# An antibody Fv against a DUF2283 domain-containing protein

A phenylalanine set in a helix was the most distinctive residue of this site on a DUF2283 domain-containing protein from Pseudomonadota. The site also took in several strands and a loop rich in acidic residues. All structures and effects on binding described here were inferred by computation, and none was observed experimentally.

Target: MNQTYDSSTDSLYLEVRPLPSRRTGEVEEDVFLDLGEDGDPFGYDIKHASEKTELVQRFMRECDHQARSPCAE

Starting Fv: VH: QVQLQQSGPGLVKPSQTLSLTCGISGDSITSSGVTWNWLRQSPSRGLEWLGRTHSSPSLTNDYAVSMKSRITINPDTSRNQFSLQLNSVTPEDTAVYYCARKAVPYDGSGPAPFDVWGRGTLVTVSS VL: QSVLTQPPSASGTPGQRVTISCSGSSSNIRMAGVNWYQQVPGKPPKLLIYYNKRRSSGVSDRFSGSKSGTSASLAISGLQSEDEADYYCEAFDVFLGESVFGGGTKLTVL

A model of the two together, with the target as the first chain:
Amino acid sequence: MNQTYDSSTDSLYLEVRPLPSRRTGEVEEDVFLDLGEDGDPFGYDIKHASEKTELVQRFMRECDHQARSPCAE
Amino acid sequence: QVQLQQSGPGLVKPSQTLSLTCGISGDSITSSGVTWNWLRQSPSRGLEWLGRTHSSPSLTNDYAVSMKSRITINPDTSRNQFSLQLNSVTPEDTAVYYCARKAVPYDGSGPAPFDVWGRGTLVTVSS
Amino acid sequence: QSVLTQPPSASGTPGQRVTISCSGSSSNIRMAGVNWYQQVPGKPPKLLIYYNKRRSSGVSDRFSGSKSGTSASLAISGLQSEDEADYYCEAFDVFLGESVFGGGTKLTVL
Repeated sequence: MNQTYDSSTDSLYLEVRPLPSRRTGEVEEDVFLDLGEDGDPFGYDIKHASEKTELVQRFMRECDHQARSPCAE
Repeated sequence: QVQLQQSGPGLVKPSQTLSLTCGISGDSITSSGVTWNWLRQSPSRGLEWLGRTHSSPSLTNDYAVSMKSRITINPDTSRNQFSLQLNSVTPEDTAVYYCARKAVPYDGSGPAPFDVWGRGTLVTVSS
Repeated sequence: QSVLTQPPSASGTPGQRVTISCSGSSSNIRMAGVNWYQQVPGKPPKLLIYYNKRRSSGVSDRFSGSKSGTSASLAISGLQSEDEADYYCEAFDVFLGESVFGGGTKLTVL
């Protein structure tokens, strides 16, 4: 999983798969889902990311417990 | 109207290979935004996703981690169908097997659900 | 053990409202949403609700869905005898890269 943070907009992008994507809408406030061409989640765009540390930390903890791949850089 | 038609033997002996085929009518196995899936259902394990094939952006097969060592899914674009092969079966592989289409909804909202299912094939693994 | 957790059974009388819960995690229900399927005995599952609350084509407005955080709920209002079936929740899990299912809820109409 790849992470990209833009400090000028306080936006965090979490790329969970390296596929072409399209934006499908808001998952919850400030969290947007991109789908791959297979119709499954490709990535998440998190606005105001500095205010959503619990969401990101909880998501990353679950990734580590799945033991599939490194979730941190 | 999209329909899925399953075929294959309902009885397989332990250690042999389970083989099933799913024919597609009303859609193409190469359609974008669609994946073609195999699942199974048993009283002890419930519904389990086994794997899929899809062609967009390129031909890709994905398998459940628990099944990777024994499973093969083969698309056949000329016949508009896809198959399941499960090697080295045991009685724990006894289940109703389904093929299913997973497709992005018309309104574009959210991840693709399993919107079309085959009727199911009971496969019993017994000596 | 199913990845998503559902109660094994639910019941109601005709005309009542019944809810069926589904519990998951951030990697599935919260971040990818939930789908609901009805399975009448002897039939394959049928899509009822997709992406938390959207009804599939031809599904009665007596069925509704909701999501809050890592949990989801299917509600059936005006319960009828033909609603007696098994109900499954399902979500894509972004870390497993797989669809995961609840164990199913058997709804009995008393």

Residues are numbered sequentially along each chain, without an antibody numbering scheme. H: and L: mark the heavy and light chains, and unprefixed residues belong to the target. Each mutant was compared with its parent, the best design up to that point.

## H:R52L and H:G110Y

The first mutant replaced H:Arg52 in CDR-H2 and H:Gly110 in CDR-H3. Neither had assignable contacts, because the starting Fv could not be placed reliably on the target. The pair was computed to be unfavorable. Placement remained uncertain, leaving no structural explanation.

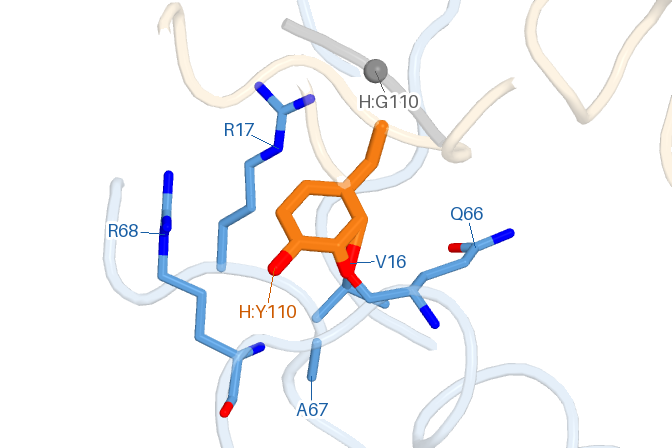
H:G110Y near Arg17, Gln66 and Arg68, with the old binder laid onto the new pose, the old residue gray, the new one orange and target residues blue. Each close-up shows one of several predicted models, with close polar atoms joined by dashes; the description keeps to bonds found in a majority of the models.

## L:R30I and L:L96E

These mutations removed a charge from CDR-L1 and added one to CDR-L3, at positions whose partners were still unknown. Together they were expected to reduce affinity. This mutant also lacked a dependable pose.

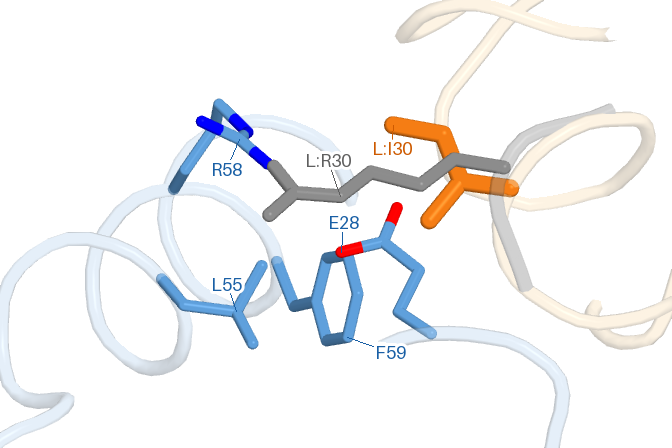
L:R30I with Glu28, Leu55, Arg58 and Phe59.

## H:G110S, H:A112P and L:E98G

Two CDR-H3 residues gave way to less flexible ones, and L:Glu98 in CDR-L3 lost its side chain, all without known contacts. The combination was computed to be unfavorable. No trustworthy interface emerged to show why.

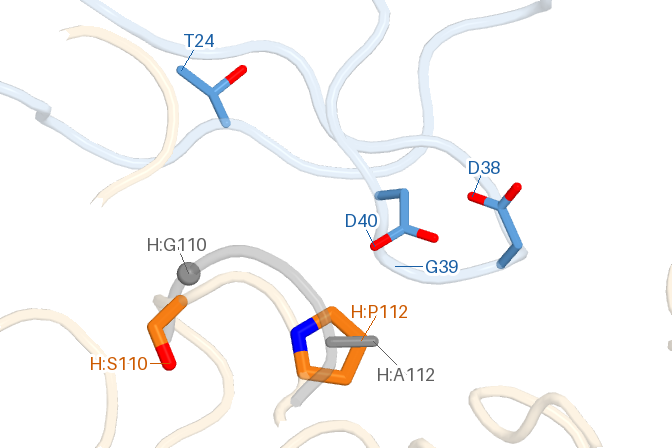
H:A112P and H:G110S with Thr24, Asp38, Gly39 and Asp40.

## L:D93G

L:Asp93 in CDR-L3, likewise without defined partners, became glycine. This single mutation was expected to enhance affinity greatly, and the mutant became the parent. The Fv now took a definite pose, although L:Gly93 itself made no lasting contact. The benefit was probably indirect: glycine may have let the loop fit the site, or removed a charge poorly suited to an acidic surface.

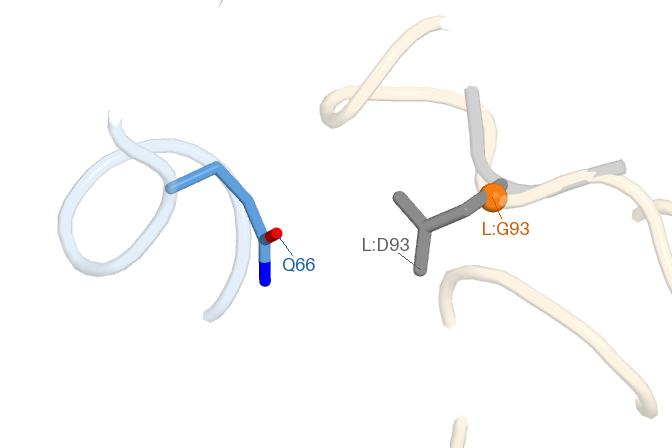
L:D93G with Gln66.

## H:S56D and L:S27Y

H:Ser56 in CDR-H2 hydrogen-bonded to Glu37. L:Ser27 in CDR-L1 lay against Phe59 and Glu62, bonding to the latter through both side chain and backbone. Replacing the two serines was computed to be strongly unfavorable, and the pose became uncertain again. Aspartate might have repelled Glu37, or tyrosine might have crowded the helix, but the effects could not be separated.

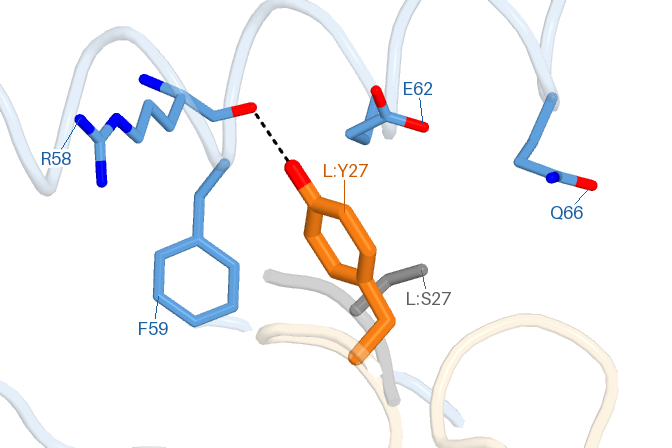
L:S27Y with Arg58, Phe59, Glu62 and Gln66.

## L:R30F

L:Arg30 formed a salt bridge with Glu28 and rested on Leu55. Phenylalanine in its place was expected to reduce affinity. The ring touched Val27, Glu28, Leu55 and Phe59, but the salt bridge was gone, and L:Ser26 and L:Ser27 lost packing against the helix. The extra hydrophobic contact apparently did not repay these losses.

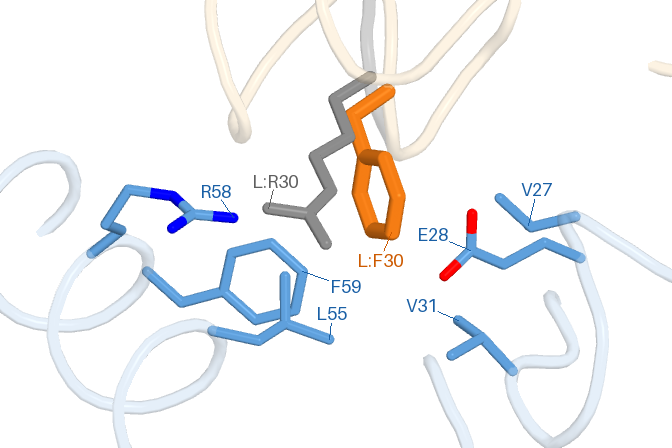
L:R30F with Val27, Glu28, Leu55, Arg58 and Phe59.

## L:R30E, L:L96R and L:G97R

The charge of L:Arg30, the partner of Glu28, was reversed. In CDR-L3, arginines replaced L:Leu96, which touched Gln66 and bonded to Arg68 through its backbone, and L:Gly97, which only grazed Arg68. The set was computed to be unfavorable.

L:Glu30 paired with Arg58 but lay near the like-charged Glu28. L:Arg97 bridged to Asp38 and Asp40 but approached Arg17, and L:Arg96 lacked the backbone bond to Arg68. The new salt bridges thus came with possible costs, none attributable to one mutation with certainty.

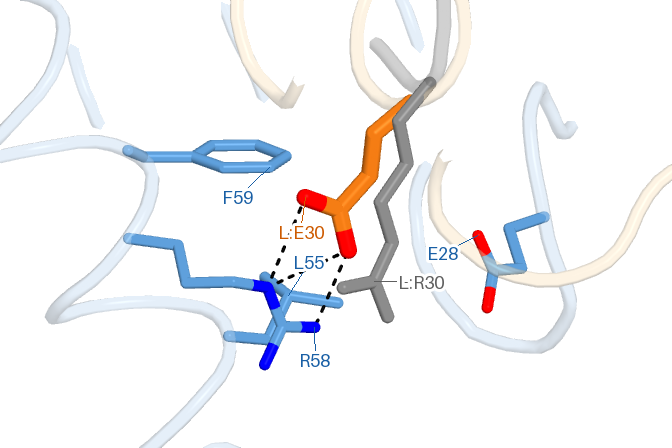
L:R30E with Glu28, Leu55, Arg58 and Phe59.

## H:Y106E and L:G97Q

H:Tyr106 in CDR-H3 had no persistent partner, and L:Gly97 had only its marginal contact with Arg68. Changing both was expected to enhance affinity substantially, and both mutations were carried forward.

L:Gln97 lay along Arg17 and hydrogen-bonded to it and to the backbone of Pro41, as an amide able to donate and accept bonds can. H:Glu106 stayed clear of the target, although the backbones of nearby H:Gly108 and H:Gly110 gained bonds to Arg23. Either mutation could have contributed.

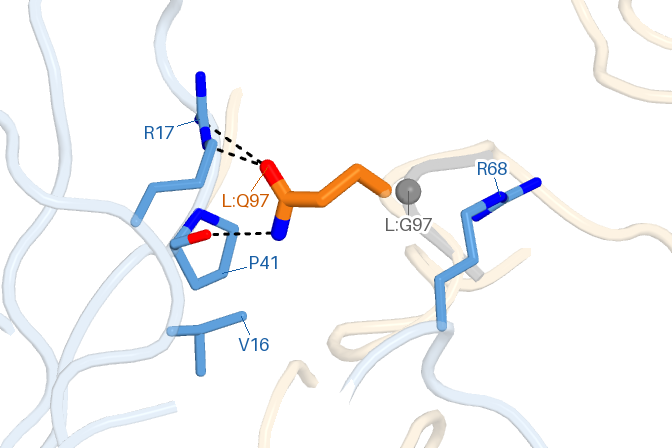
L:G97Q with Val16, Arg17, Pro41 and Arg68.

## L:Q97G

This reversion removed the glutamine that engaged Arg17 and Pro41 while retaining H:Glu106. It was computed to be unfavorable. Glycine again merely brushed Arg68, and L:Val94 regained a contact with Pro41. The comparison showed a predicted contribution from L:Gln97 itself, though not necessarily the whole of the preceding gain.

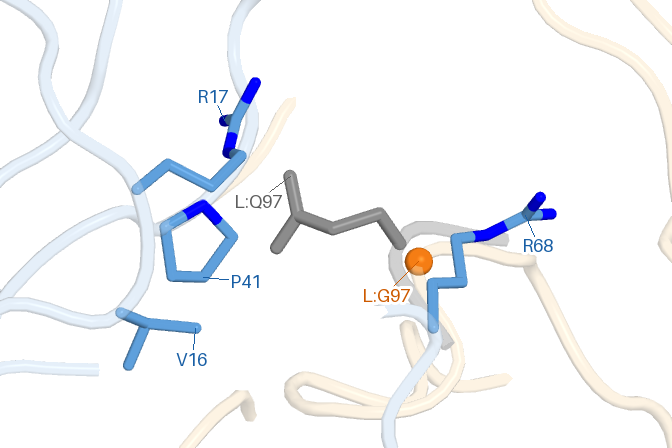
L:Q97G with Val16, Arg17, Pro41 and Arg68.

## H:S56T

Threonine added a methyl group to H:Ser56, which hydrogen-bonded to Glu37. Affinity was expected to stay about the same, and the parent was kept. H:Thr56 hardly reached Glu37, suggesting that this bond mattered little.

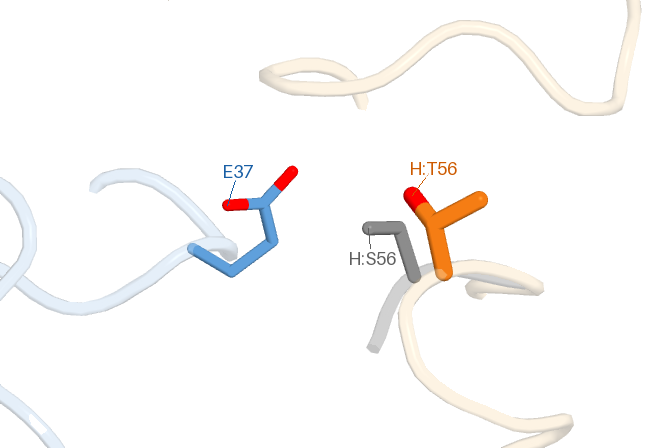
H:S56T with Glu37.

## L:F92I and L:V94A

In CDR-L3, L:Phe92 covered Asp40 and Pro41, while L:Val94 sat against Val16, Tyr44 and Phe59. Shrinking both was expected to reduce affinity. Isoleucine kept the same partners, but alanine no longer reached Val16. Less complete filling of the surface, at either position, was a plausible cause.

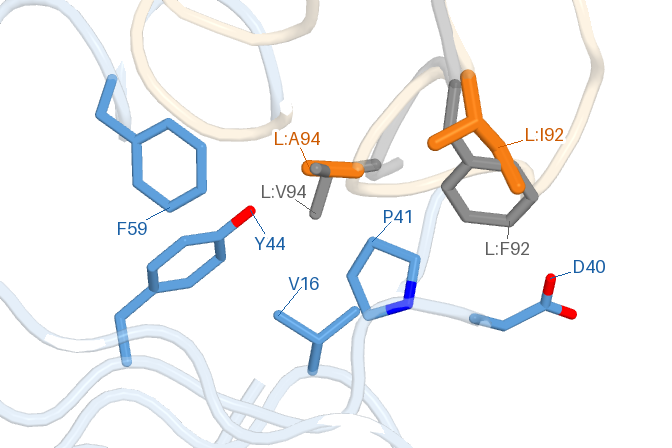
L:V94A and L:F92I with Val16, Asp40, Pro41, Tyr44 and Phe59.

## L:R30E and L:M31F

Next to L:Arg30, with its Glu28 and Leu55 contacts, L:Met31 nestled among Val31, Tyr44, Leu55 and Phe59 and bonded to Tyr44 through its backbone. Mutating both was computed to be highly unfavorable.

L:Glu30 paired with Arg58. L:Phe31 additionally reached Ile46 but lacked the bond to Tyr44, while L:Ser27 lost its packing on Phe59 and L:Val94 its packing on Val16. A rigid ring may have fitted poorly where flexible methionine could adapt, although it was not tested alone.

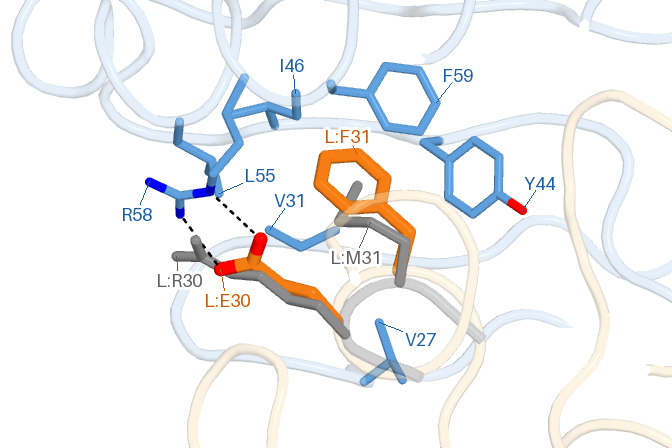
L:M31F and L:R30E with Val31, Tyr44, Ile46, Leu55, Arg58 and Phe59.

## L:Y51L

L:Tyr51 in CDR-L2 hydrogen-bonded to the backbone of Glu26 in a target strand. A large reduction in affinity was expected with leucine. The shorter side chain, lacking a hydroxyl, made no stable contact, and the bond from H:Gly110 to Arg23 also disappeared. A new salt bridge between L:Lys67 and Glu28 did not compensate, suggesting that tyrosine anchored this edge of the interface.

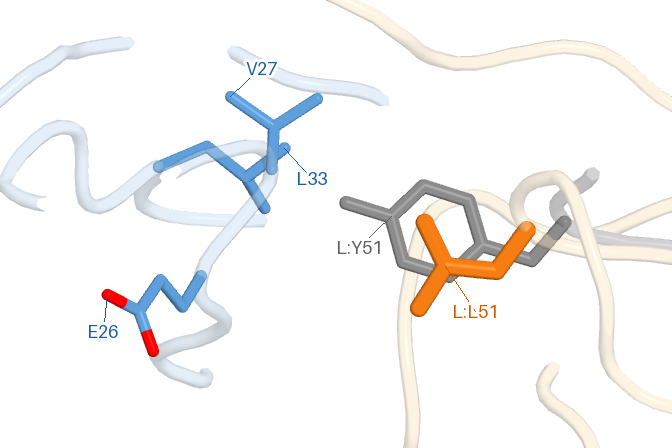
L:Y51L with Glu26, Val27 and Leu33.

## L:Q97R

Arginine replaced L:Gln97, the partner of Arg17 and the Pro41 backbone. The mutation was computed to be roughly neutral, and glutamine was retained. L:Arg97 lost the hydrogen bonds and brought like charges together, yet still lay along Arg17. Since glycine had fared worse, a long side chain may have mattered more here than specific bonds.

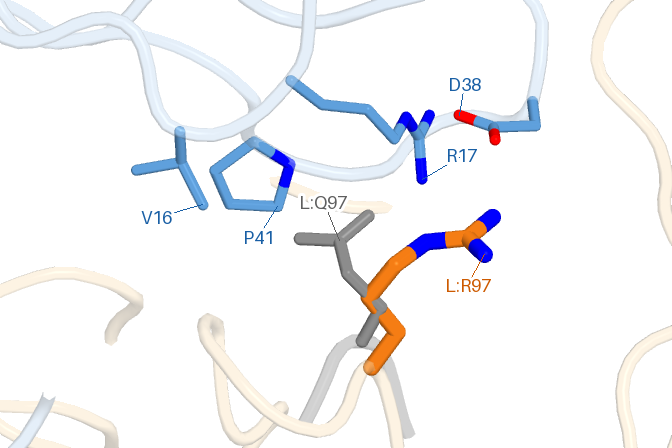
L:Q97R with Val16, Arg17, Asp38 and Pro41.

## H:L59G, H:P113I and L:R30E

Neither H:Leu59 in CDR-H2 nor H:Pro113 in CDR-H3 contacted the target consistently, whereas L:Arg30 engaged Glu28 and Leu55. The three mutations together were computed to be favorable and were carried forward.

L:Glu30 kept the Leu55 contact and paired with Arg58, and L:Ser26 gained a bond to the Phe59 backbone. The bond from H:Ser56 to Glu37 was lost. The new heavy-chain residues stayed off the target but might have altered loop shape. L:R30E had also appeared in two unfavorable mutants, so its own contribution remained unresolved.

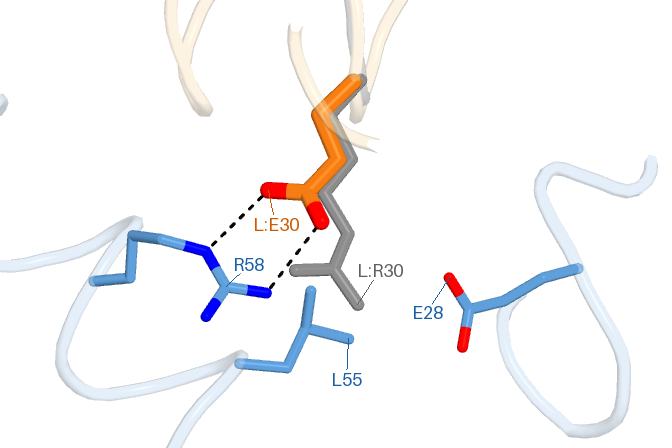
L:R30E with Glu28, Leu55 and Arg58.

## L:F92N, L:F95I and L:Q97T

L:Phe95 spanned Met1, Val16, Phe59, Glu62, Cys63, Gln66 and Ala67. It was mutated along with L:Phe92, which covered Asp40 and Pro41, and L:Gln97, which engaged Arg17 and Pro41. Affinity was expected to fall sharply.

L:Asn92 left the target and L:Thr97 scarcely touched it. L:Ile95 gained a backbone bond to Arg17 but packed only against Glu62, Cys63 and Gln66. The pose shifted, breaking the salt bridges from H:Arg52 to Asp38 and from H:Lys102 to Asp40. The larger CDR-L3 side chains had probably helped hold both chains in position.

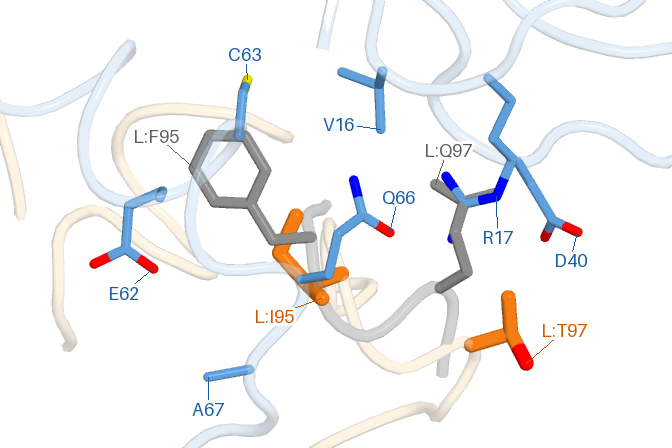
L:F95I and L:Q97T with Val16, Arg17, Asp40, Glu62, Cys63 and Gln66.

## The final design and the preferences of the site

The best design carried H:L59G, H:Y106E, H:P113I, L:R30E, L:D93G and L:G97Q. Its interface was modelled with confidence, and it was expected to have much higher affinity than the starting Fv.

Final Fv: VH: QVQLQQSGPGLVKPSQTLSLTCGISGDSITSSGVTWNWLRQSPSRGLEWLGRTHSSPSGTNDYAVSMKSRITINPDTSRNQFSLQLNSVTPEDTAVYYCARKAVPEDGSGPAIFDVWGRGTLVTVSS VL: QSVLTQPPSASGTPGQRVTISCSGSSSNIEMAGVNWYQQVPGKPPKLLIYYNKRRSSGVSDRFSGSKSGTSASLAISGLQSEDEADYYCEAFGVFLQESVFGGGTKLTVL

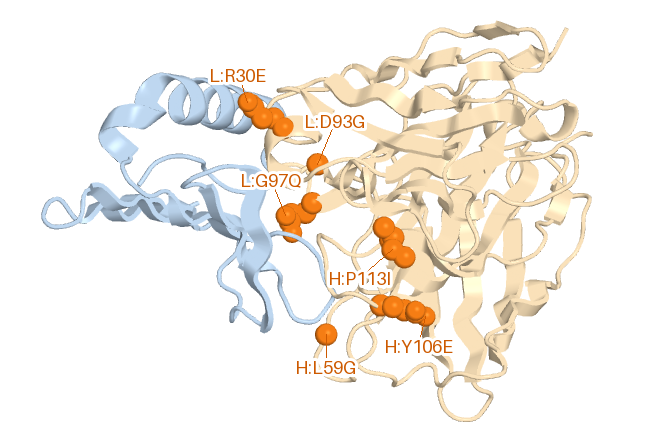
The final complex, with the target pale blue, the binder pale orange and side chains that differ from the start as orange spheres.

The predictions favored hydrophobic coverage of the surface around Phe59 by flexible L:Met31, branched L:Val94 and aromatic L:Phe95, with L:Phe92 over Pro41. They also favored glycine over aspartate at L:93, a long polar side chain at L:97 beside Arg17, and tyrosine at L:51 to reach the Glu26 backbone.

Polar contacts surrounded this core. Small serines at L:25 to L:27 bonded to Glu62, and L:Glu30 paired with Arg58. H:Arg52 and H:Lys102 met the acidic loop at Asp38 and Asp40, while H:Asp62 and L:Glu98 paired with Arg17 and Arg68, though none of these salt bridges was tested in isolation.

The predictions argued against phenylalanine at L:30, leucine at L:51 and glycine at L:97. Less certainly, since the evidence came from combined mutations, they discouraged bulky rings at L:27 and L:31 and smaller side chains at L:92, L:94 and L:95.